Client: How can a helical minibinder grip a site where greasy side chains mingle with charged groups and loop backbone that is costly to strip of water? The target is HybE, a [NiFe]-hydrogenase assembly chaperone from Thiotrichaceae.

The target sequence, possibly one domain of the protein, is: MPNEPRVALLVDYFQRIAETQMRDVPILNPQLHVQAIDFQPLADQTWLGVLLTPWFMNLIWLTQVQEAFQLGESRDLQLDSGTYSLQLNYADGIGSFYSASLFSPVLQFTDQATAVLVGEQVLQQLLTPSHNSAAQTSAAKSAKLSRRDFLRGQFS

The starting binder, of 66 residues, is: MSPREAFKRLQAVLLEGDPAAAGEVMELQRELESMRGSPEYQIWEFLVKDSIPTLLEQYIERLRQQ

A model of the two together, with the target as the first chain:
């Protein structure tokens, strides 16, 4: 499978933001750096992965190029674990992408490797059918991905 | 106050965890709500707004341990 070139561009884009707009922000975790985690193609040839920065960990969905764009919109992503609403965002040099917050801030992670493992585990769970998928799918379709409820279930 | 300054100050106050700052926390939240919809607020919302619920929970928990 060819690599998705937008992934490297996203990493470069957020590295630039870390050095500029976010340099003096109180929620930065100095133990972390920008890293793309497990970006992989979906059956519809879109791409899904996790982006880790010193201040957030987000689910990122890279759709095919569209001729029109809409600011402030969200789009439902259907996965084996359920349906999730992701928000439309833009980055110079990349174009549009969809994102949902998984962790913000990320101060609880003591090192990069721990944060990466958590991101890998979250993505694996999203791509795997749930035992209670009907109930989970119904809740996710009605609202945005709940960071607190999702985390509480995973990190007792 | 700009959205950037309001978000940064709220984060700093919440991270410090001083119970005496509860009034300032409430005022900053009101100021941020009044800024919703502005172009600058939208940029900072994308970058950092999602941190606020988590920081508030931690701040409230510290108050309860007093």
């Amino acid at each position: 499978m060819p690599n998705e070139p937008r992934v490297a561009l996203l990493v470069d884009y957020f590295q630039r933001i870390a050095e500029t707009q976010m340099r003096d922000v109180p929620i930065l975790n100095p133990q972390l750096h920008v890293q793309a985690i497990d970006f992989q193609p979906l059956a519809d040839q879109t791409w899904l992965g996790v982006l880790l920065t010193p201040w957030f960990m987000n689910l990122i969905w890279l759709t095919q190029v569209q001729e029109a764009f809409q600011l402030g919109e969200s789009r439902d992503l259907q996965l084996d674990s359920g349906t999730y609403s992701l928000q439309l965002n833009y980055a110079d040099g990349i174009g549009s992408f969809y994102s949902a917050s998984l962790f913000s801030p990320v101060l609880q992670f003591t090192d990069q490797a721990t944060a990466v493992l958590v991101g890998e585990q979250v993505l694996q769970q999203l791509l795997t059918p749930s035992h209670n998928s009907a109930a989970q799918t119904s809740a996710a379709k009605s609202a945005k991905l709940s960071r607190r409820d999702f985390l509480r279930g995973q990190f007792s | 106050m700009s959205p950037r300054e309001a978000f940064k100050r709220l984060q700093a106050v919440l991270l410090e965890g001083d119970p005496a700052a509860a009034g300032e926390v409430m005022e900053l939240q009101r100021e941020l709500e009044s800024m919703r919809g502005s172009p600058e607020y939208q940029i900072w919302e994308f970058l950092v707004k999602d941190s606020i619920p988590t920081l508030l929970e931690q701040y409230i928990e510290r108050l309860r341990q007093q």

Consultant: It has to balance burying hydrophobic surface against satisfying polar groups. Every structure and outcome here is computed, and none is measured. Each design is built on and compared with the best so far, called the reference.

Client: What does Trp44Tyr do in the binder's third helix?

Consultant: It is predicted to improve binding and becomes the reference. Tryptophan lies against target Met22 and Val25, whereas the smaller tyrosine meets target Gln21. The binder shifts, and its Arg4 gains hydrogen bonds to the target backbone at Gln21 and Arg23, so the benefit may come from repositioning.

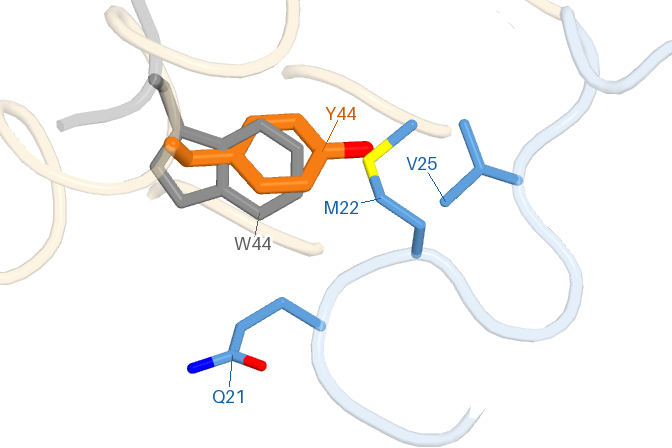
Trp44Tyr is shown near target Gln21, Met22 and Val25, with the old side chain gray, the new one orange and target residues blue. In every panel, a dashed line is a polar contact in that particular model; the text goes by what most predictions agree on, which may be fewer bonds.

Client: And Leu15Ala, in the first helix?

Consultant: Predicted affinity falls sharply. Leucine covers target Pro26 and Ile27, and with alanine the binder has no reliable placement. A methyl group is probably too short to reach this hydrophobic stretch of loop.

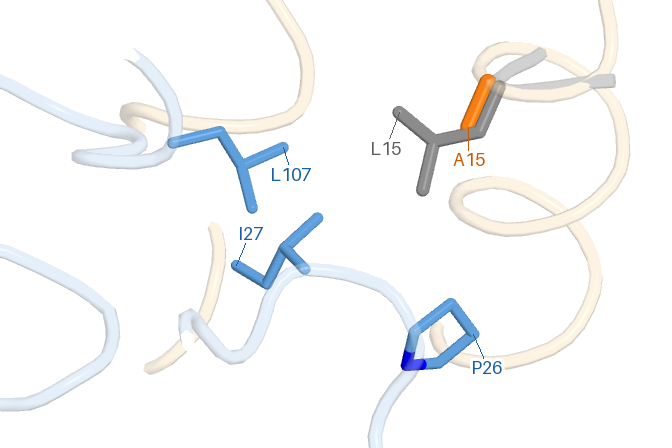
Leu15Ala is overlaid on the reference pose beside target Pro26, Ile27 and Leu107.

Client: What about Lys8Gln, in the same helix?

Consultant: It underperforms in silico. Lysine rests against target Val25 and Pro26, while the glutamine design has an uncertain pose. Either lysine's long aliphatic stem or its charge near target Asp24 could be what is missed.

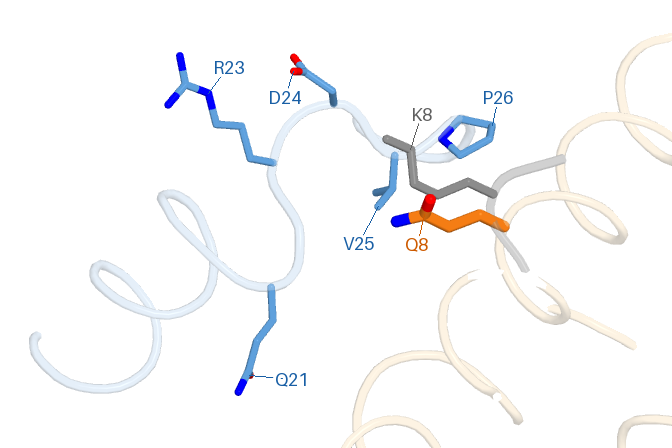
Lys8Gln appears with target Asp24, Val25 and Pro26.

Client: How do Ala12Lys and Leu47Phe fare together?

Consultant: The pair is predicted to be neutral and is not kept. Binder position 12 touches target Pro26 either way. In the third helix, Leu47 contacts target Ile17 and Met22 and makes a backbone hydrogen bond to target Trp55. Phenylalanine loses that bond but adds packing against target Phe14 and Trp55. As the pose moves, binder Arg4 and Lys8 trade some contacts for salt bridges to target Asp24. Gains and losses may cancel.

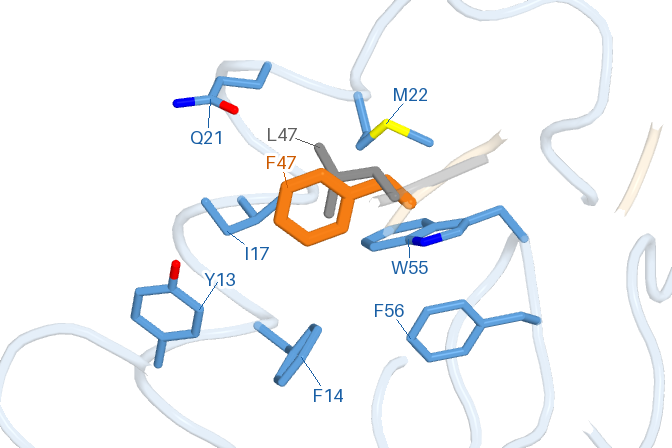
Leu47Phe is shown among target Phe14, Ile17, Met22 and Trp55.

Client: What happens with Ser51Pro, in the third helix?

Consultant: It is predicted to be strongly deleterious. Serine sits against target Ser104 and forms a backbone hydrogen bond with it, while proline yields no dependable complex. Proline lacks an amide hydrogen and adds a ring, so it may distort the helix or crowd the target loop.

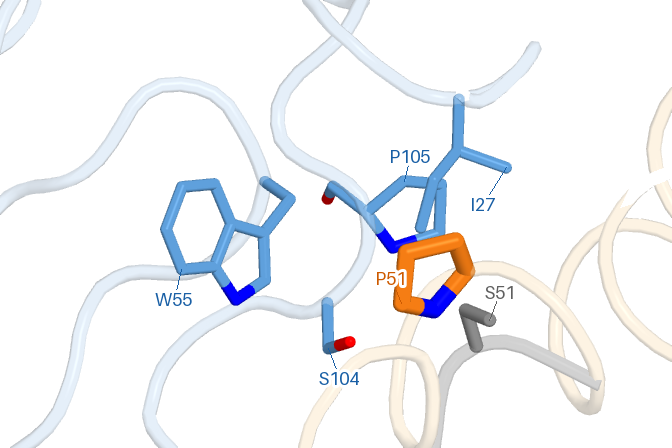
Ser51Pro is overlaid on the reference pose near target Trp55, Ser104 and Pro105.

Client: And Val48Asn with Ser51Gln?

Consultant: That design is far less likely to bind, by the model. Binder Val48 normally touches target Met22 and Ile27, and no clear pose survives the substitutions. Asparagine brings a polar amide to a greasy patch, and glutamine needs more room than serine. Either or both could be responsible.

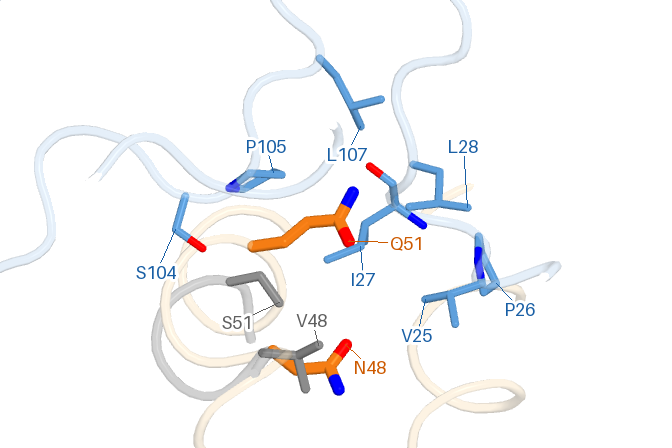
Val48Asn and Ser51Gln are overlaid on the reference pose near target Ile27, Ser104 and Pro105.

Client: What does Tyr44Ser do?

Consultant: It is predicted to impair binding, so tyrosine stays. The ring leans on target Gln21, and with serine the placement becomes doubtful. This reference may depend on a large side chain to support that part of the interface.

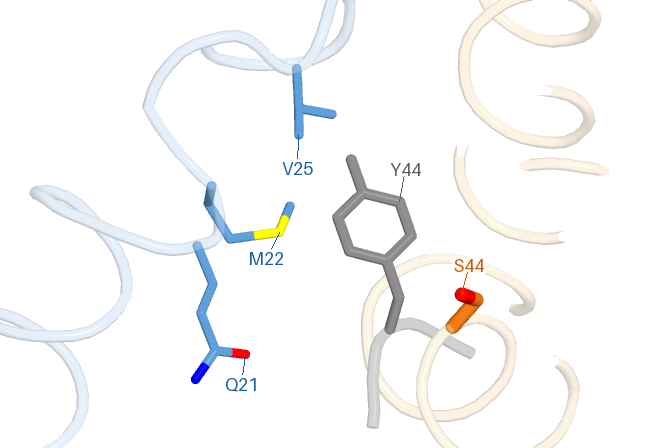
Tyr44Ser appears beside target Gln21, Met22 and Val25.

Client: How about Ser51Leu with Leu55Ile?

Consultant: Together they underperform badly in silico. In the reference, binder Ser51 and Leu55 meet target Ser104 and Pro105, respectively; the new design has no trustworthy pose. Leucine may overfill serine's space, or beta-branched isoleucine may fit the target proline poorly. Their effects cannot be separated.

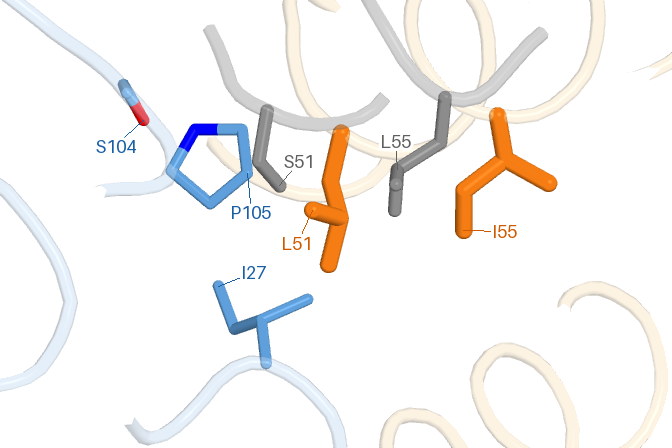
Ser51Leu and Leu55Ile are overlaid on the reference pose beside target Ile27, Ser104 and Pro105.

Client: What comes of Ile43Phe with Pro53Arg, both in the third helix?

Consultant: Predicted affinity rises greatly, and both enter the reference. Neither old residue has a lasting target contact. Phe43 now lies against target Ile17 and Gln21, and Arg53 hydrogen-bonds to the backbone of target Phe155. Removing proline may also steady the helix.

The pose shifts, bringing binder Phe7 onto target Phe155 and binder Met26 onto target Leu151, while binder Gln11 bonds to the backbone of target Ile27. Binder Ser51 loses its backbone bond to target Ser104, which therefore seems dispensable. Neither substitution can take sole credit.

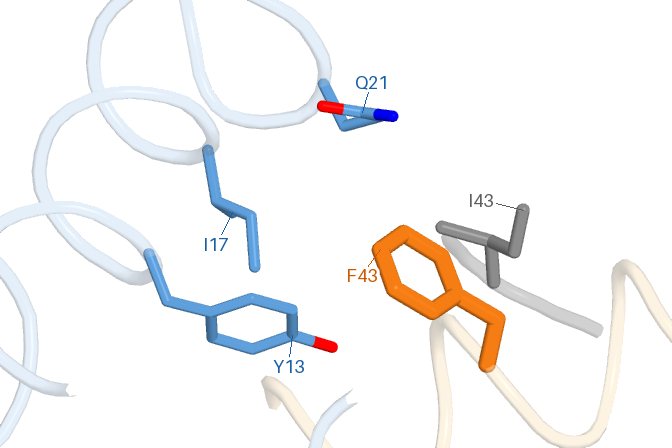
Ile43Phe is shown with target Tyr13, Ile17 and Gln21.

Client: And Met35Gln, in the second helix?

Consultant: Predicted affinity is essentially unchanged, and methionine stays. Neither side chain consistently reaches the target, which probably explains why the added polarity matters little.

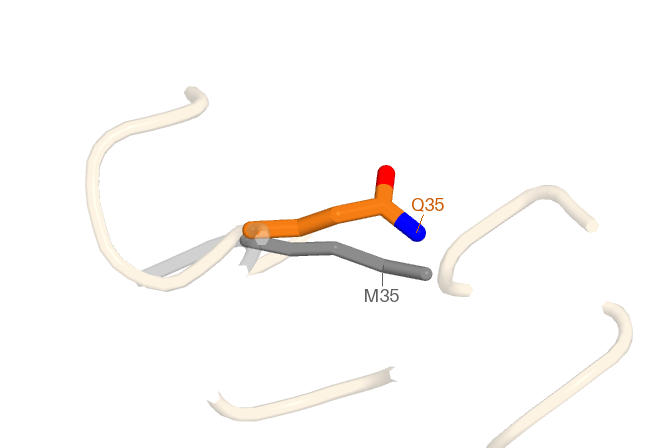
Met35Gln is shown with no target residue close enough to draw.

Client: What about Gln11Leu, in the first helix?

Consultant: It outperforms the reference in silico and replaces it. Both residues contact target Pro26 and Ile27, but leucine gives up the hydrogen bond to the latter's backbone. A nonpolar side chain plausibly suits this surface better. The binder also moves: its Lys8 gains contact with target Asp24, its Met26 and Gln29 lose contacts with target Leu151, and its Ser51 loses a bond to the backbone of target Trp55.

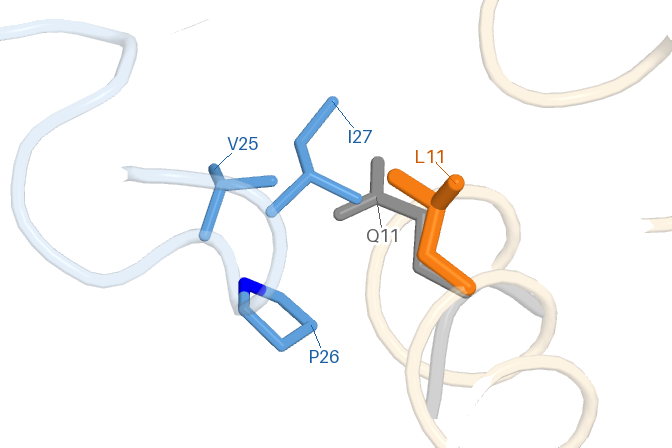
Gln11Leu appears beside target Val25, Pro26 and Ile27.

Client: How does Leu55Tyr fare?

Consultant: It is predicted to impair binding severely. Tyrosine keeps leucine's contact with target Pro105 and also reaches target Ile27. However, binder Leu15 loses target Ile27 and Leu107, and binder Val48 loses Ile27 too. The bulky ring seems to displace its neighbours from their hydrophobic partners.

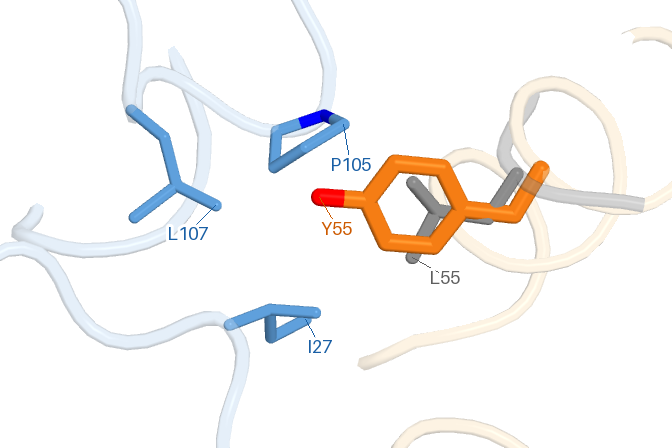
Leu55Tyr is shown among target Ile27, Pro105 and Leu107.

Client: What does reversing a charge with Arg53Glu do?

Consultant: The model rates it neutral, and arginine remains. In the present reference, Arg53 no longer holds a persistent target contact. Glutamate touches target Phe150, and binder Phe46 picks up target Phe97, without evident benefit. The sign of this charge appears unimportant.

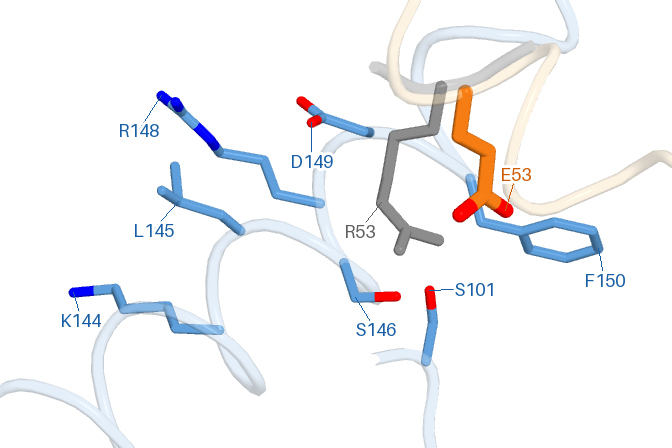
Arg53Glu appears near target Arg148, Asp149 and Phe150.

Client: And Leu11Val with Ser51Thr?

Consultant: Predicted affinity falls steeply. Valine still touches target Pro26 and Ile27, and threonine adds target Ile27 to serine's contacts with target Ser104 and Pro105. Yet the pose shifts, separating binder Leu15 from target Leu107 and binder Val48 from target Ile27. Crowding by threonine would fit the other replacements of Ser51, although the shorter valine may contribute.

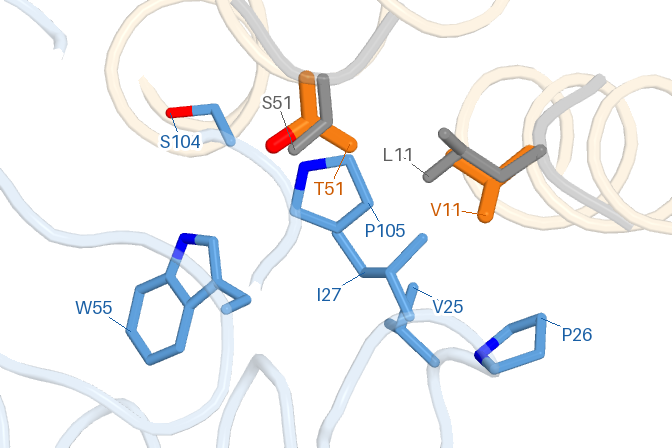
Leu11Val and Ser51Thr are shown with target Pro26, Ile27, Ser104 and Pro105.

Client: What happens with Ile60Arg, further along the third helix?

Consultant: It performs about as well as the reference in silico and is not adopted. Neither residue engages the target steadily, so the new charge apparently finds no partner there.

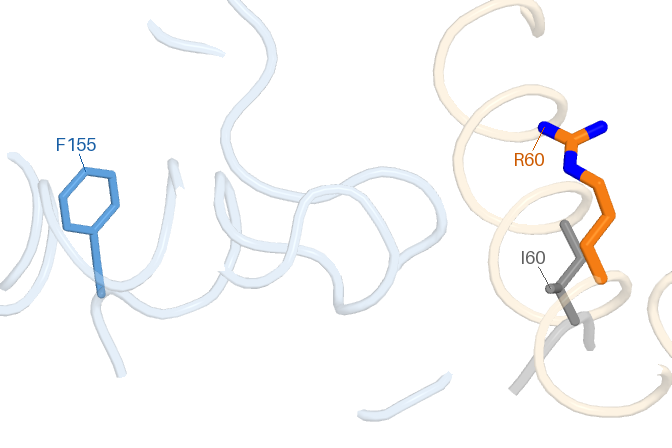
Ile60Arg is shown with target Phe155.

Client: How about Tyr44Pro?

Consultant: It is predicted to be neutral, and tyrosine is retained. Proline gives up the contact with target Gln21, and in the shifted pose binder Leu11 leaves target Pro26. The contacts do not explain why this is tolerated when serine is not. The references differ, however, and binder Phe43 now also covers target Gln21, perhaps making tyrosine less necessary.

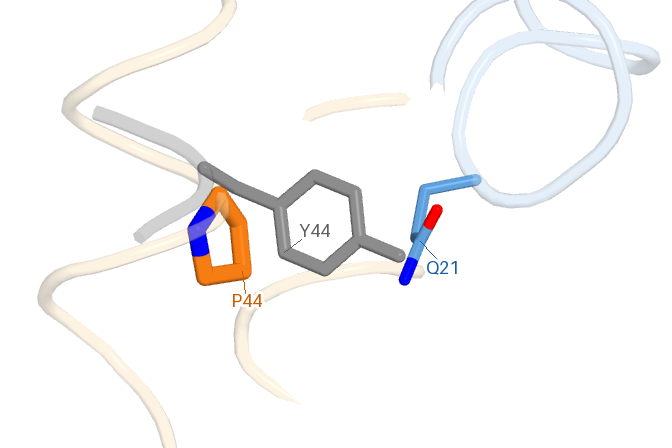
Tyr44Pro appears beside target Gln21.

Client: Which design comes out best overall?

Consultant: The one carrying Gln11Leu, Ile43Phe, Trp44Tyr and Pro53Arg. It far outperforms the starting binder in silico, and its interface is modelled with confidence.

Its sequence is: MSPREAFKRLLAVLLEGDPAAAGEVMELQRELESMRGSPEYQFYEFLVKDSIRTLLEQYIERLRQQ

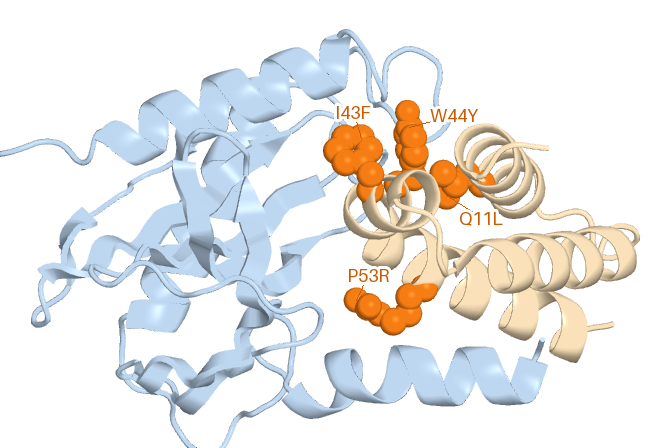
The whole final complex shows the target pale blue and the binder pale orange, with side chains that differ from the start as orange spheres.

Client: So what does this target want from a binder?

Consultant: The predictions favor a closely fitted hydrophobic face on the first and third helices. Binder Leu11 and Leu15 cover target Pro26 and Ile27, with Leu15 also reaching target Leu107. Aliphatic binder residues Leu47 and Val48 meet target Met22, and binder Leu55 rests on target Pro105. Aromatic rings at binder positions 43 and 46 cover target Ile17 and Phe14, respectively, though position 46 is never varied.

Around this face, the predictions favor lysine at binder position 8 and a small serine at 51. Binder Arg4, Lys49 and Thr54 supply modelled hydrogen bonds to target Gln21, Gln87 and Ser104. Binder positions 35, 53 and 60 tolerate the polar replacements tried, while the needs of 44 seem to depend on its surroundings.

They argue against shortening binder Leu15, putting tyrosine at 55 or enlarging Ser51, and less certainly against making Val48 polar. Extra contact with target Ile27 appears to be a poor trade when it dislodges the side chains already packed there.